# Minibinder swaps against TsaE

The target is the tRNA threonylcarbamoyladenosine biosynthesis protein TsaE from the Patescibacteria group.

Target sequence: MQKVPREGLPGFVRGVLGTLPAKNTGATFVALSGELGAGKTTFVQTLAKELGVKEIVQSPTYVLMKRYDISYRQFRALIHIDLYRLEKPEELVALQLDTVLNDPHNLICIEWPERAGPPAGGLLPKPDLTIKFSSDGADEGERYIEAV

Starting binder, the first baseline: QVIDVELRLDDDGSIRIIVRSPESDRLVIVNVSSRANPADPDQIVVTVEAYVGGKLRESVTGLLPKSEPDFKVRLVPLPDGDWSVFLLRPDEQ

Predicted structure:
């Protein structure tokens, strides 16, 4: 894992953006995993800012899906999904994710993707990128981050 | 100024909120709608959509428990005369 101070997060985010695949079919799905408070939402806030989103990125109190207009390469929407409060994977059916996941103009970030069930037979496809976050042993204002 | 609207919708509700932006004299239309979650009868699905100049700028969809049916829609003004929308618990700061 790489130690990333808060002031270094924009550069890390720009690096991630440069690595995303140019897909002809299906959305680009970025999975964000890590403990509560480990920096997942801060990453999405920084990503949204780098993509020119003027709206405020929410740290949700429900199972939420937020869509923002963007224009970056093939992407025309940033979609932020937070599954922290998901109790049963079948609740996701209500979000009608198949439409969202089938659109190659969508860049999708999902926090707590493991709440959707196991990868095999679960409701989410394999992610195009997984970013793991940890605050364990980090100083305040720093996080350990790994893109795989 | 932040605007908080406290709401309760059943599983087929709809409300439109119209806000005039003071800096652009532009209307922002916020549609709040609800529907049943076919996978969980104890939930409703709430969608909040913000339109500026007829264009959808932001949307949020949340899964809400019917046992806690009250919610808050927060409208936060942005510097350029747009608005950001939030879906919150009624007691959330």
């Amino acid at each position: 894992m790489q130690k990333v101070p808060r002031e270094g997060l924009p550069g890390f985010v720009r690096g991630v953006l440069g690595t995303l695949p140019a897909k002809n079919t299906g959305a680009t799905f970025v999975a964000l995993s890590g403990e509560l408070g480990a920096g997942k939402t801060t990453f999405v806030q920084t990503l949204a800012k780098e993509l020119g989103v003027k709206e405020i990125v929410q740290s949700p109190t429900y199972v939420l899906m937020k869509r923002y207009d963007i224009s970056y390469r093939q992407f025309r929407a940033l979609i932020h999904i937070d599954l922290y409060r998901l109790e049963k994977p079948e609740e996701l059916v209500a979000l009608q994710l198949d439409t969202v996941l089938n659109d190659p103009h969508n860049l999708i970030c999902i926090e707590w993707p493991e709440r959707a069930g196991p990868p095999a037979g679960g409701l989410l496809p394999k992610p195009d990128l997984t970013i793991k976050f940890s605050s364990d042993g980090a100083d305040e204002g720093e996080r350990y981050i790994e893109a795989v | 100024q932040v605007i908080d609207v406290e709401l309760r919708l059943d599983d087929d509700g709809s409300i439109r909120i119209i806000v005039r932006s003071p800096e652009s004299d532009r209307l922002v239309i916020v549609n709040v709608s609800s529907r049943a979650n076919p996978a969980d009868p104890d939930q409703i699905v709430v969608t909040v959509e913000a339109y500026v100049g007829g264009k959808l700028r932001e949307s949020v969809t949340g899964l809400l428990p019917k046992s806690e049916p009250d919610f808050k829609v927060r409208l936060v003004p942005l510097p350029d005369g747009d608005w950001s929308v939030f879906l919150l618990r009624p007691d959330e700061q």

All structures here are predicted, and every binding outcome is computed from them rather than measured.

## Val45 to Glu and Leu78 to Phe

Predicted binding by this mutant falls far behind the baseline. Binder Val45, in strand 4, grazes target Ala94, while binder Leu78, in strand 6, rests against target Lys54 and Glu55. Neither replacement holds a consistent contact, and the binder docks differently. The new charge or the bulkier ring could be responsible, and both swaps are dropped.

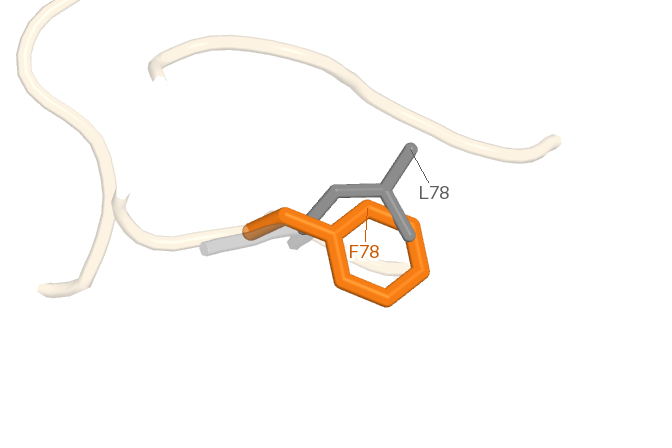
Leu78 to Phe, with the old binder overlaid on the new pose, the old side chain gray and the new one orange; target residues, blue in these close-ups, are too distant to appear. Throughout, dashed lines are the polar contacts of just the one model drawn; a bond that most other predictions lack is treated as absent in the text.

## Leu56 to Val and Leu87 to Met

Following these swaps, the modelled complex is less stable. Binder position 56, in strand 5, only skims the target with either residue. In strand 7, binder Leu87 makes a backbone hydrogen bond to target Gln58 and lies against target Tyr62 and Leu64. Met keeps Tyr62 and reaches target Val63 but gives up the other contacts. The flexible chain may fit less well, though its effect is not isolated.

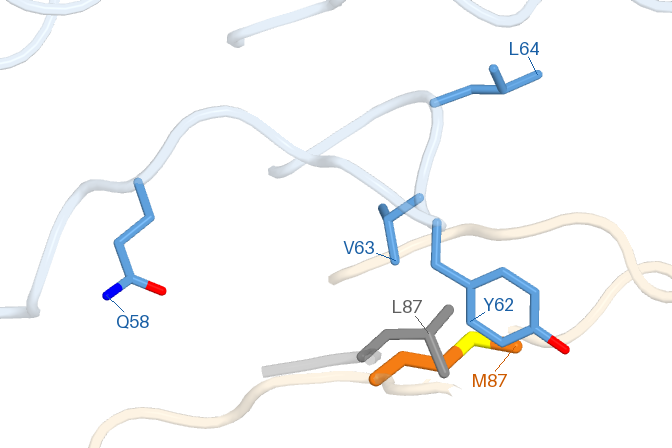
Leu87 to Met, with target Gln58, Tyr62, Val63 and Leu64.

## Val85 to Ile

For Val85 to Ile, the predicted binding verdict is neutral. This strand 7 residue of the binder hydrogen-bonds to target Lys66 through its backbone, and Ile, a similar branched hydrophobe, does the same. A salt bridge appears between binder Asp80 and target Lys54 without evident benefit. The baseline keeps Val.

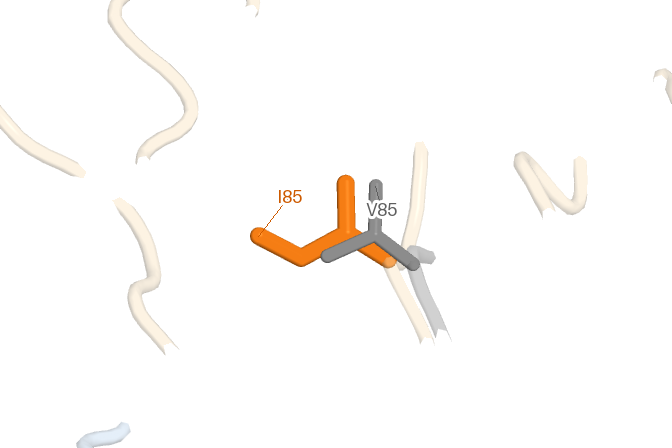
Val85 to Ile, with no target residue near enough to draw.

## Ser59 to Gly

When Ser59 to Gly is modelled, the stability of the complex is essentially unaffected. Binder Ser59, in strand 5, pairs backbone to backbone with target Arg67. Gly preserves that bond, suggesting that the serine hydroxyl contributes little. Binder Lys55 also gains a salt bridge to target Asp69, but the swap is not carried forward.

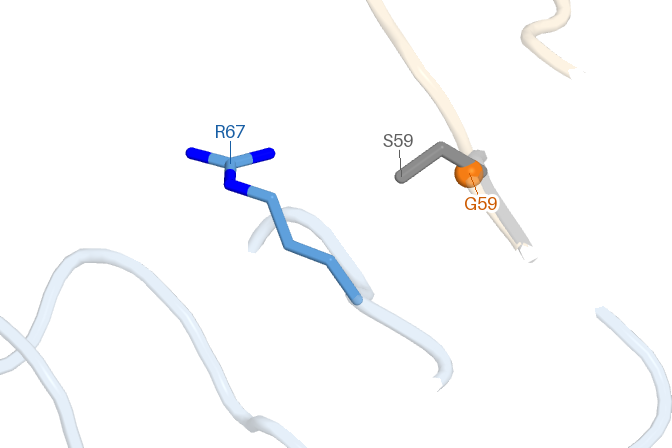
Ser59 to Gly, with target Arg67.

## Arg57 to Leu

Predicted binding by the Leu57 mutant trails the baseline. Binder Arg57, in strand 5, brushes target Arg67, Tyr68 and Asp69, whereas Leu brushes only Asp69. Elsewhere, binder Asp40 loses its salt bridge to target Lys88, and binder Leu87 its hydrogen bond to target Gln58. A positive charge plausibly suits this spot beside the acidic Asp69. Arg stays.

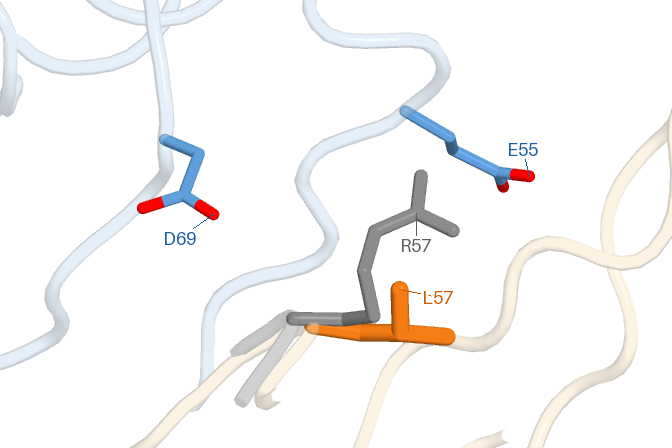
Arg57 to Leu, with target Glu55 and Asp69.

## Leu56 to Ile and Arg57 to Ser

Following these neighboring swaps in strand 5, the complex is predicted to be less stable. Binder position 56 remains in glancing contact with target Asp69, while Ser57, like Leu before it, no longer reaches target Arg67 or Tyr68. Both a hydrophobic and a small polar replacement now point to a need for Arg's length or charge, although Ile56 may share the cost. Neither is kept.

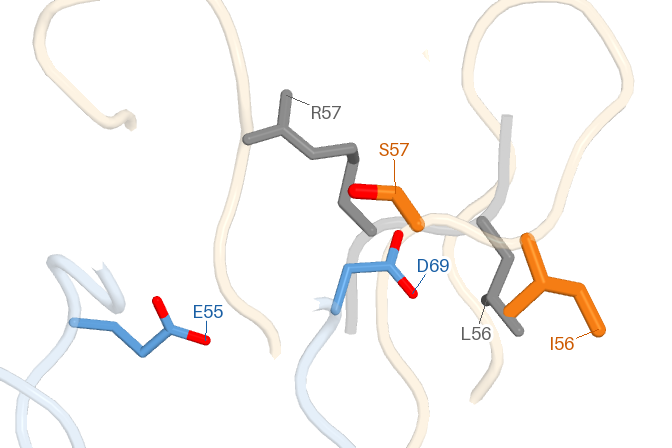
Arg57 to Ser and Leu56 to Ile, with target Glu55 and Asp69.

## Asp40 to Asn

For Asp40 to Asn, the computed binding verdict is favorable. Asp40, in a binder loop, forms a salt bridge with target Lys88 but also sits near the like charge of target Glu91. Asn gives up the bridge and instead hydrogen-bonds to Glu91 and nestles against it. An amide of similar size probably turns repulsion into attraction. Binder Pro65 also comes to rest on target Tyr62. This mutant becomes the baseline.

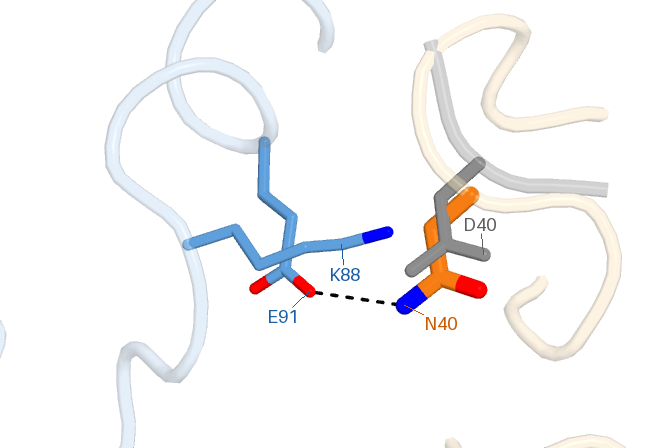
Asp40 to Asn, with target Lys88 and Glu91.

## Arg35 to Phe

When Arg35 to Phe is modelled, the complex is about as stable as the new baseline. Binder Arg35, in strand 3, donates a hydrogen bond to the backbone of target Ala94. The Phe ring cannot do this and merely grazes Ala94, so the bond seems dispensable. Arg is retained.

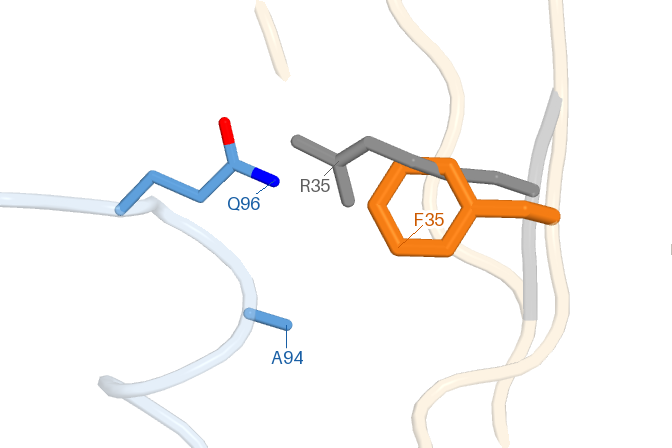
Arg35 to Phe, with target Ala94 and Gln96.

## Arg35 to Glu

Predicted binding by the Glu35 mutant resembles that of the baseline. The hydrogen bond to target Ala94 disappears with no lasting contact in its place, and binder Pro65 leaves target Tyr62. Since both a ring and a reversed charge are tolerated, binder position 35 appears peripheral. The baseline is unchanged.

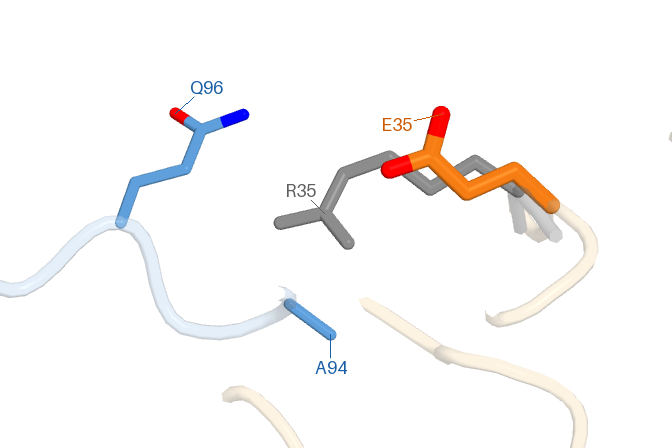
Arg35 to Glu, with target Ala94 and Gln96.

## Leu63 to Trp and Val85 to Arg

Following these swaps, the modelled complex is far less stable. Binder Leu63, in strand 5, pairs its backbone with target Val63 and fits against target Val63, Glu91 and Leu95. Binder Val85 bonds to target Lys66. The mutant cannot be placed reliably, so its contacts are unknown. Trp may be too large, or Arg may be unwelcome near the lysine. Both are discarded.

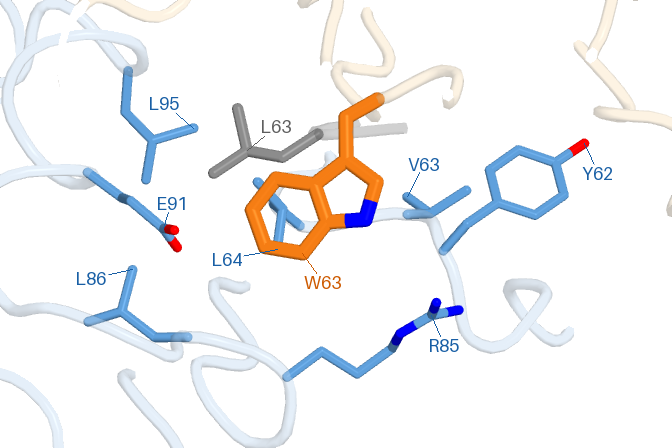
Leu63 to Trp, with target Tyr62, Val63, Leu64, Arg85, Leu86, Glu91 and Leu95.

## Phe71 to Gly

For Phe71 to Gly, the predicted binding verdict is strongly unfavorable. Binder Phe71, in strand 6, has only a light contact with target Tyr62, too little to explain the drop. With Gly, that contact vanishes and the strand pairing shifts: binder Leu63 loses its backbone bond to target Val63, while binder Thr61 gains one to target Leu64. The ring may support the binder's own fold, and it stays.

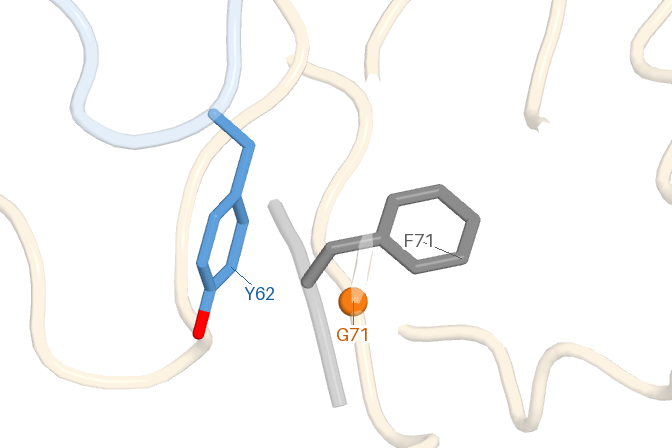
Phe71 to Gly, with target Tyr62.

## Gln43 to Arg and Leu63 to Phe

When these swaps are modelled together, the complex is stabilized. Binder Gln43, in strand 4, hydrogen-bonds to target Glu91. Arg forms salt bridges with both target Glu87 and Glu91 and bonds to the backbone of target Arg85, a natural match for this acidic patch.

At binder position 63, Phe moves the backbone pairing from target Val63 to Tyr62. It keeps side-chain contact with target Glu91 and Leu95, leaves Val63 and adds target Leu64 and Ala94, plausibly filling this largely hydrophobic site better. Binder Asn37 also gains a hydrogen bond to target Glu91. Neither swap can be credited alone, and both enter the baseline.

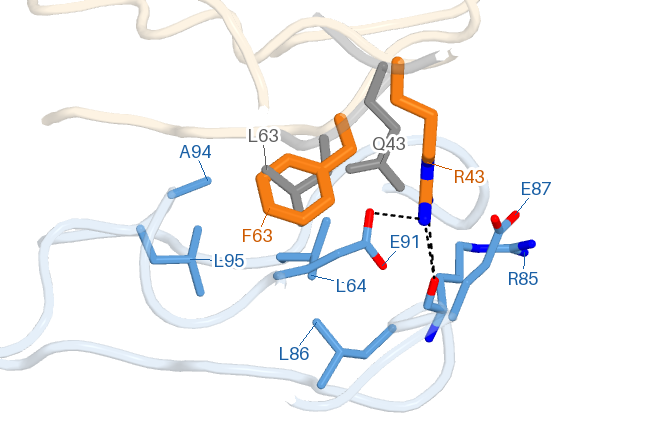
Leu63 to Phe and Gln43 to Arg, with target Leu64, Arg85, Leu86, Glu87, Glu91, Ala94 and Leu95.

## Leu64 to Val

Predicted binding by the Val64 mutant is on a par with the updated baseline. Binder Leu64, in strand 5, leans on target Tyr62, and so does the shorter Val. Binder Phe71 also settles against that tyrosine. A modest aliphatic side chain seems sufficient here, but with no clear gain, Leu stays.

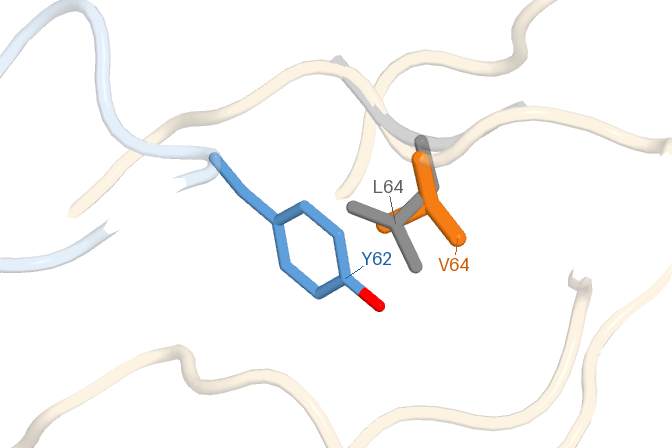
Leu64 to Val, with target Tyr62.

## Val60 to Arg and Leu64 to Ile

Following these strand 5 swaps, the predicted complex is about equally stable. Binder Val60 lies against target Val63 and Lys66, and Arg extends that contact to target Tyr68. Binder Ile64 still meets target Tyr62. However, target Lys66 loses its salt bridge with binder Glu58 and its hydrogen bond with binder Val85. Gains and losses may cancel, and neither swap is adopted.

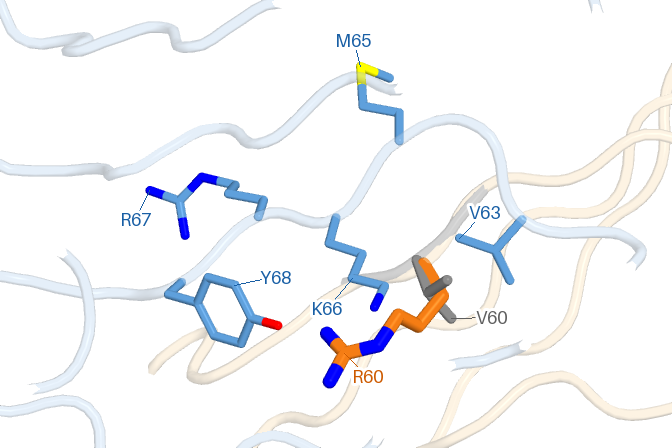
Val60 to Arg, with target Val63, Met65, Lys66, Arg67 and Tyr68.

## Leu78 to Gln and Glu92 to Leu

For this pair, the computed binding verdict is unfavorable. Binder Leu78 rests on target Glu55, whereas Gln only skims target Lys54 and Glu55. In the binder's terminal loop, Glu92 hydrogen-bonds to target Thr61, which a Leu side chain cannot do. Binder Glu58 also ends up near the like charge of target Glu55. Either swap could account for the decline, and both are dropped.

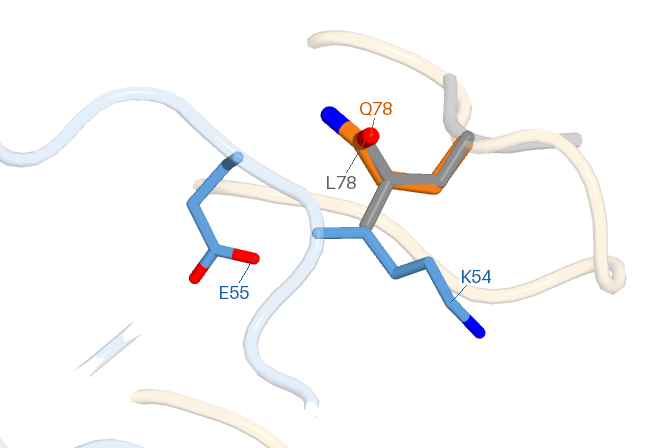
Leu78 to Gln, with target Lys54 and Glu55.

## Glu58 to Asp

When Glu58 to Asp is modelled, the complex is greatly destabilized. Binder Glu58, in strand 5, forms a salt bridge with target Lys66 and lies along target Tyr68. Asp keeps the bridge but loses the tyrosine and sits close to the negative target Glu55. Binder Arg57 also loses its backbone pairing with target Asp69, and binder Phe86 leaves target Val57. Charge alone is apparently not enough, and Glu's extra methylene likely positions it better. Glu stays.

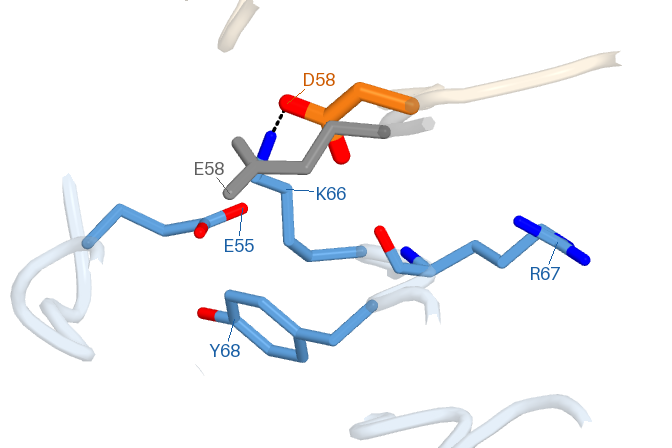
Glu58 to Asp, with target Glu55, Lys66, Arg67 and Tyr68.

## Arg35 to Met and Leu88 to Val

Predicted binding by this mutant lags the baseline. Binder Arg35 bonds to the backbone of target Ala94 and touches target Gln96, while Met simply rests on Ala94. In strand 7, binder Leu88 brushes target Ser59 and Tyr62, and Val only Tyr62. Along strand 5, binder Lys55 loses its salt bridge to target Asp69, and binder Glu58 shifts from target Tyr68 toward Glu55. The earlier tolerance at position 35 casts suspicion on Val88, but it is not tested alone. Neither swap is kept.

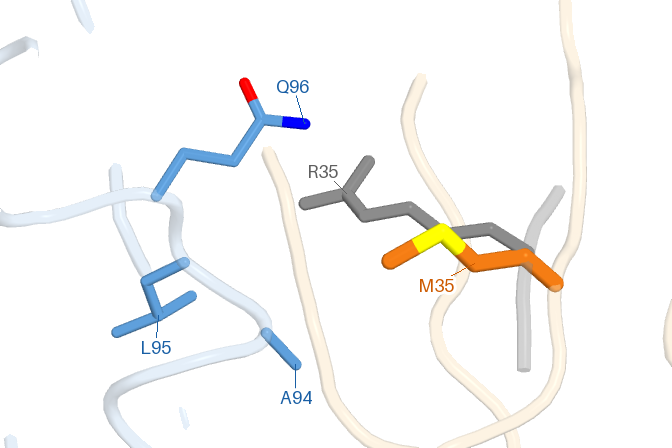
Arg35 to Met, with target Ala94, Leu95 and Gln96.

## The best design

The best design carries Asp40 to Asn, Gln43 to Arg and Leu63 to Phe. It is predicted to bind far better than the starting binder, with a confidently modelled interface.

Its sequence: QVIDVELRLDDDGSIRIIVRSPESDRLVIVNVSSRANPANPDRIVVTVEAYVGGKLRESVTGFLPKSEPDFKVRLVPLPDGDWSVFLLRPDEQ

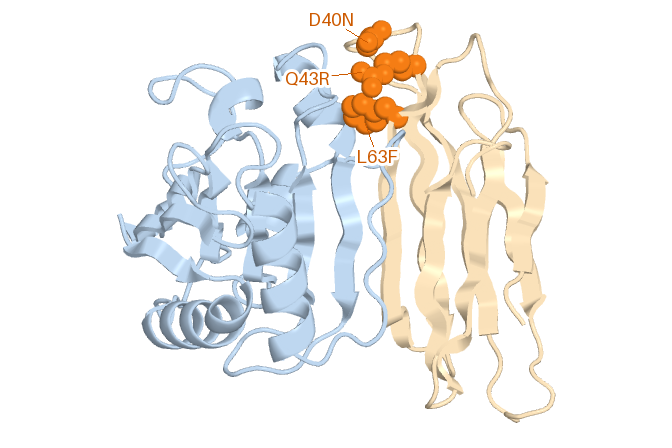
The whole complex, with the target pale blue, the binder pale orange and the side chains that differ from the start as orange spheres.

## What the predictions favor

The predictions favor a binder strand that pairs with the target backbone from Tyr62 to Asp69, through binder positions 57, 59, 61 and 63. Along it, Arg57 suits target Asp69, and full-length Glu58 suits target Lys66 and Tyr68. Binder position 64 needs only an aliphatic side chain against target Tyr62.

At target Glu87 and Glu91, the models favor hydrogen-bond donors and positive charge, supplied by binder Asn37, Asn40 and Arg43. Beside that patch, binder Phe63 fits against target Leu64, Ala94 and Leu95. The benefit of Asn40 is isolated, while Arg43 and Phe63 are supported only as a pair.

Binder positions 35 and 59 tolerate the single swaps tried, and position 85 accepts Ile. The predictions argue against an acid at binder position 40, shortening Glu58, and removing either Arg57's charge or Phe71's ring. Trp63, Arg85 and replacements for the binder's Leu78, Leu87, Leu88 and Glu92 also warrant caution, though each is seen only alongside another swap.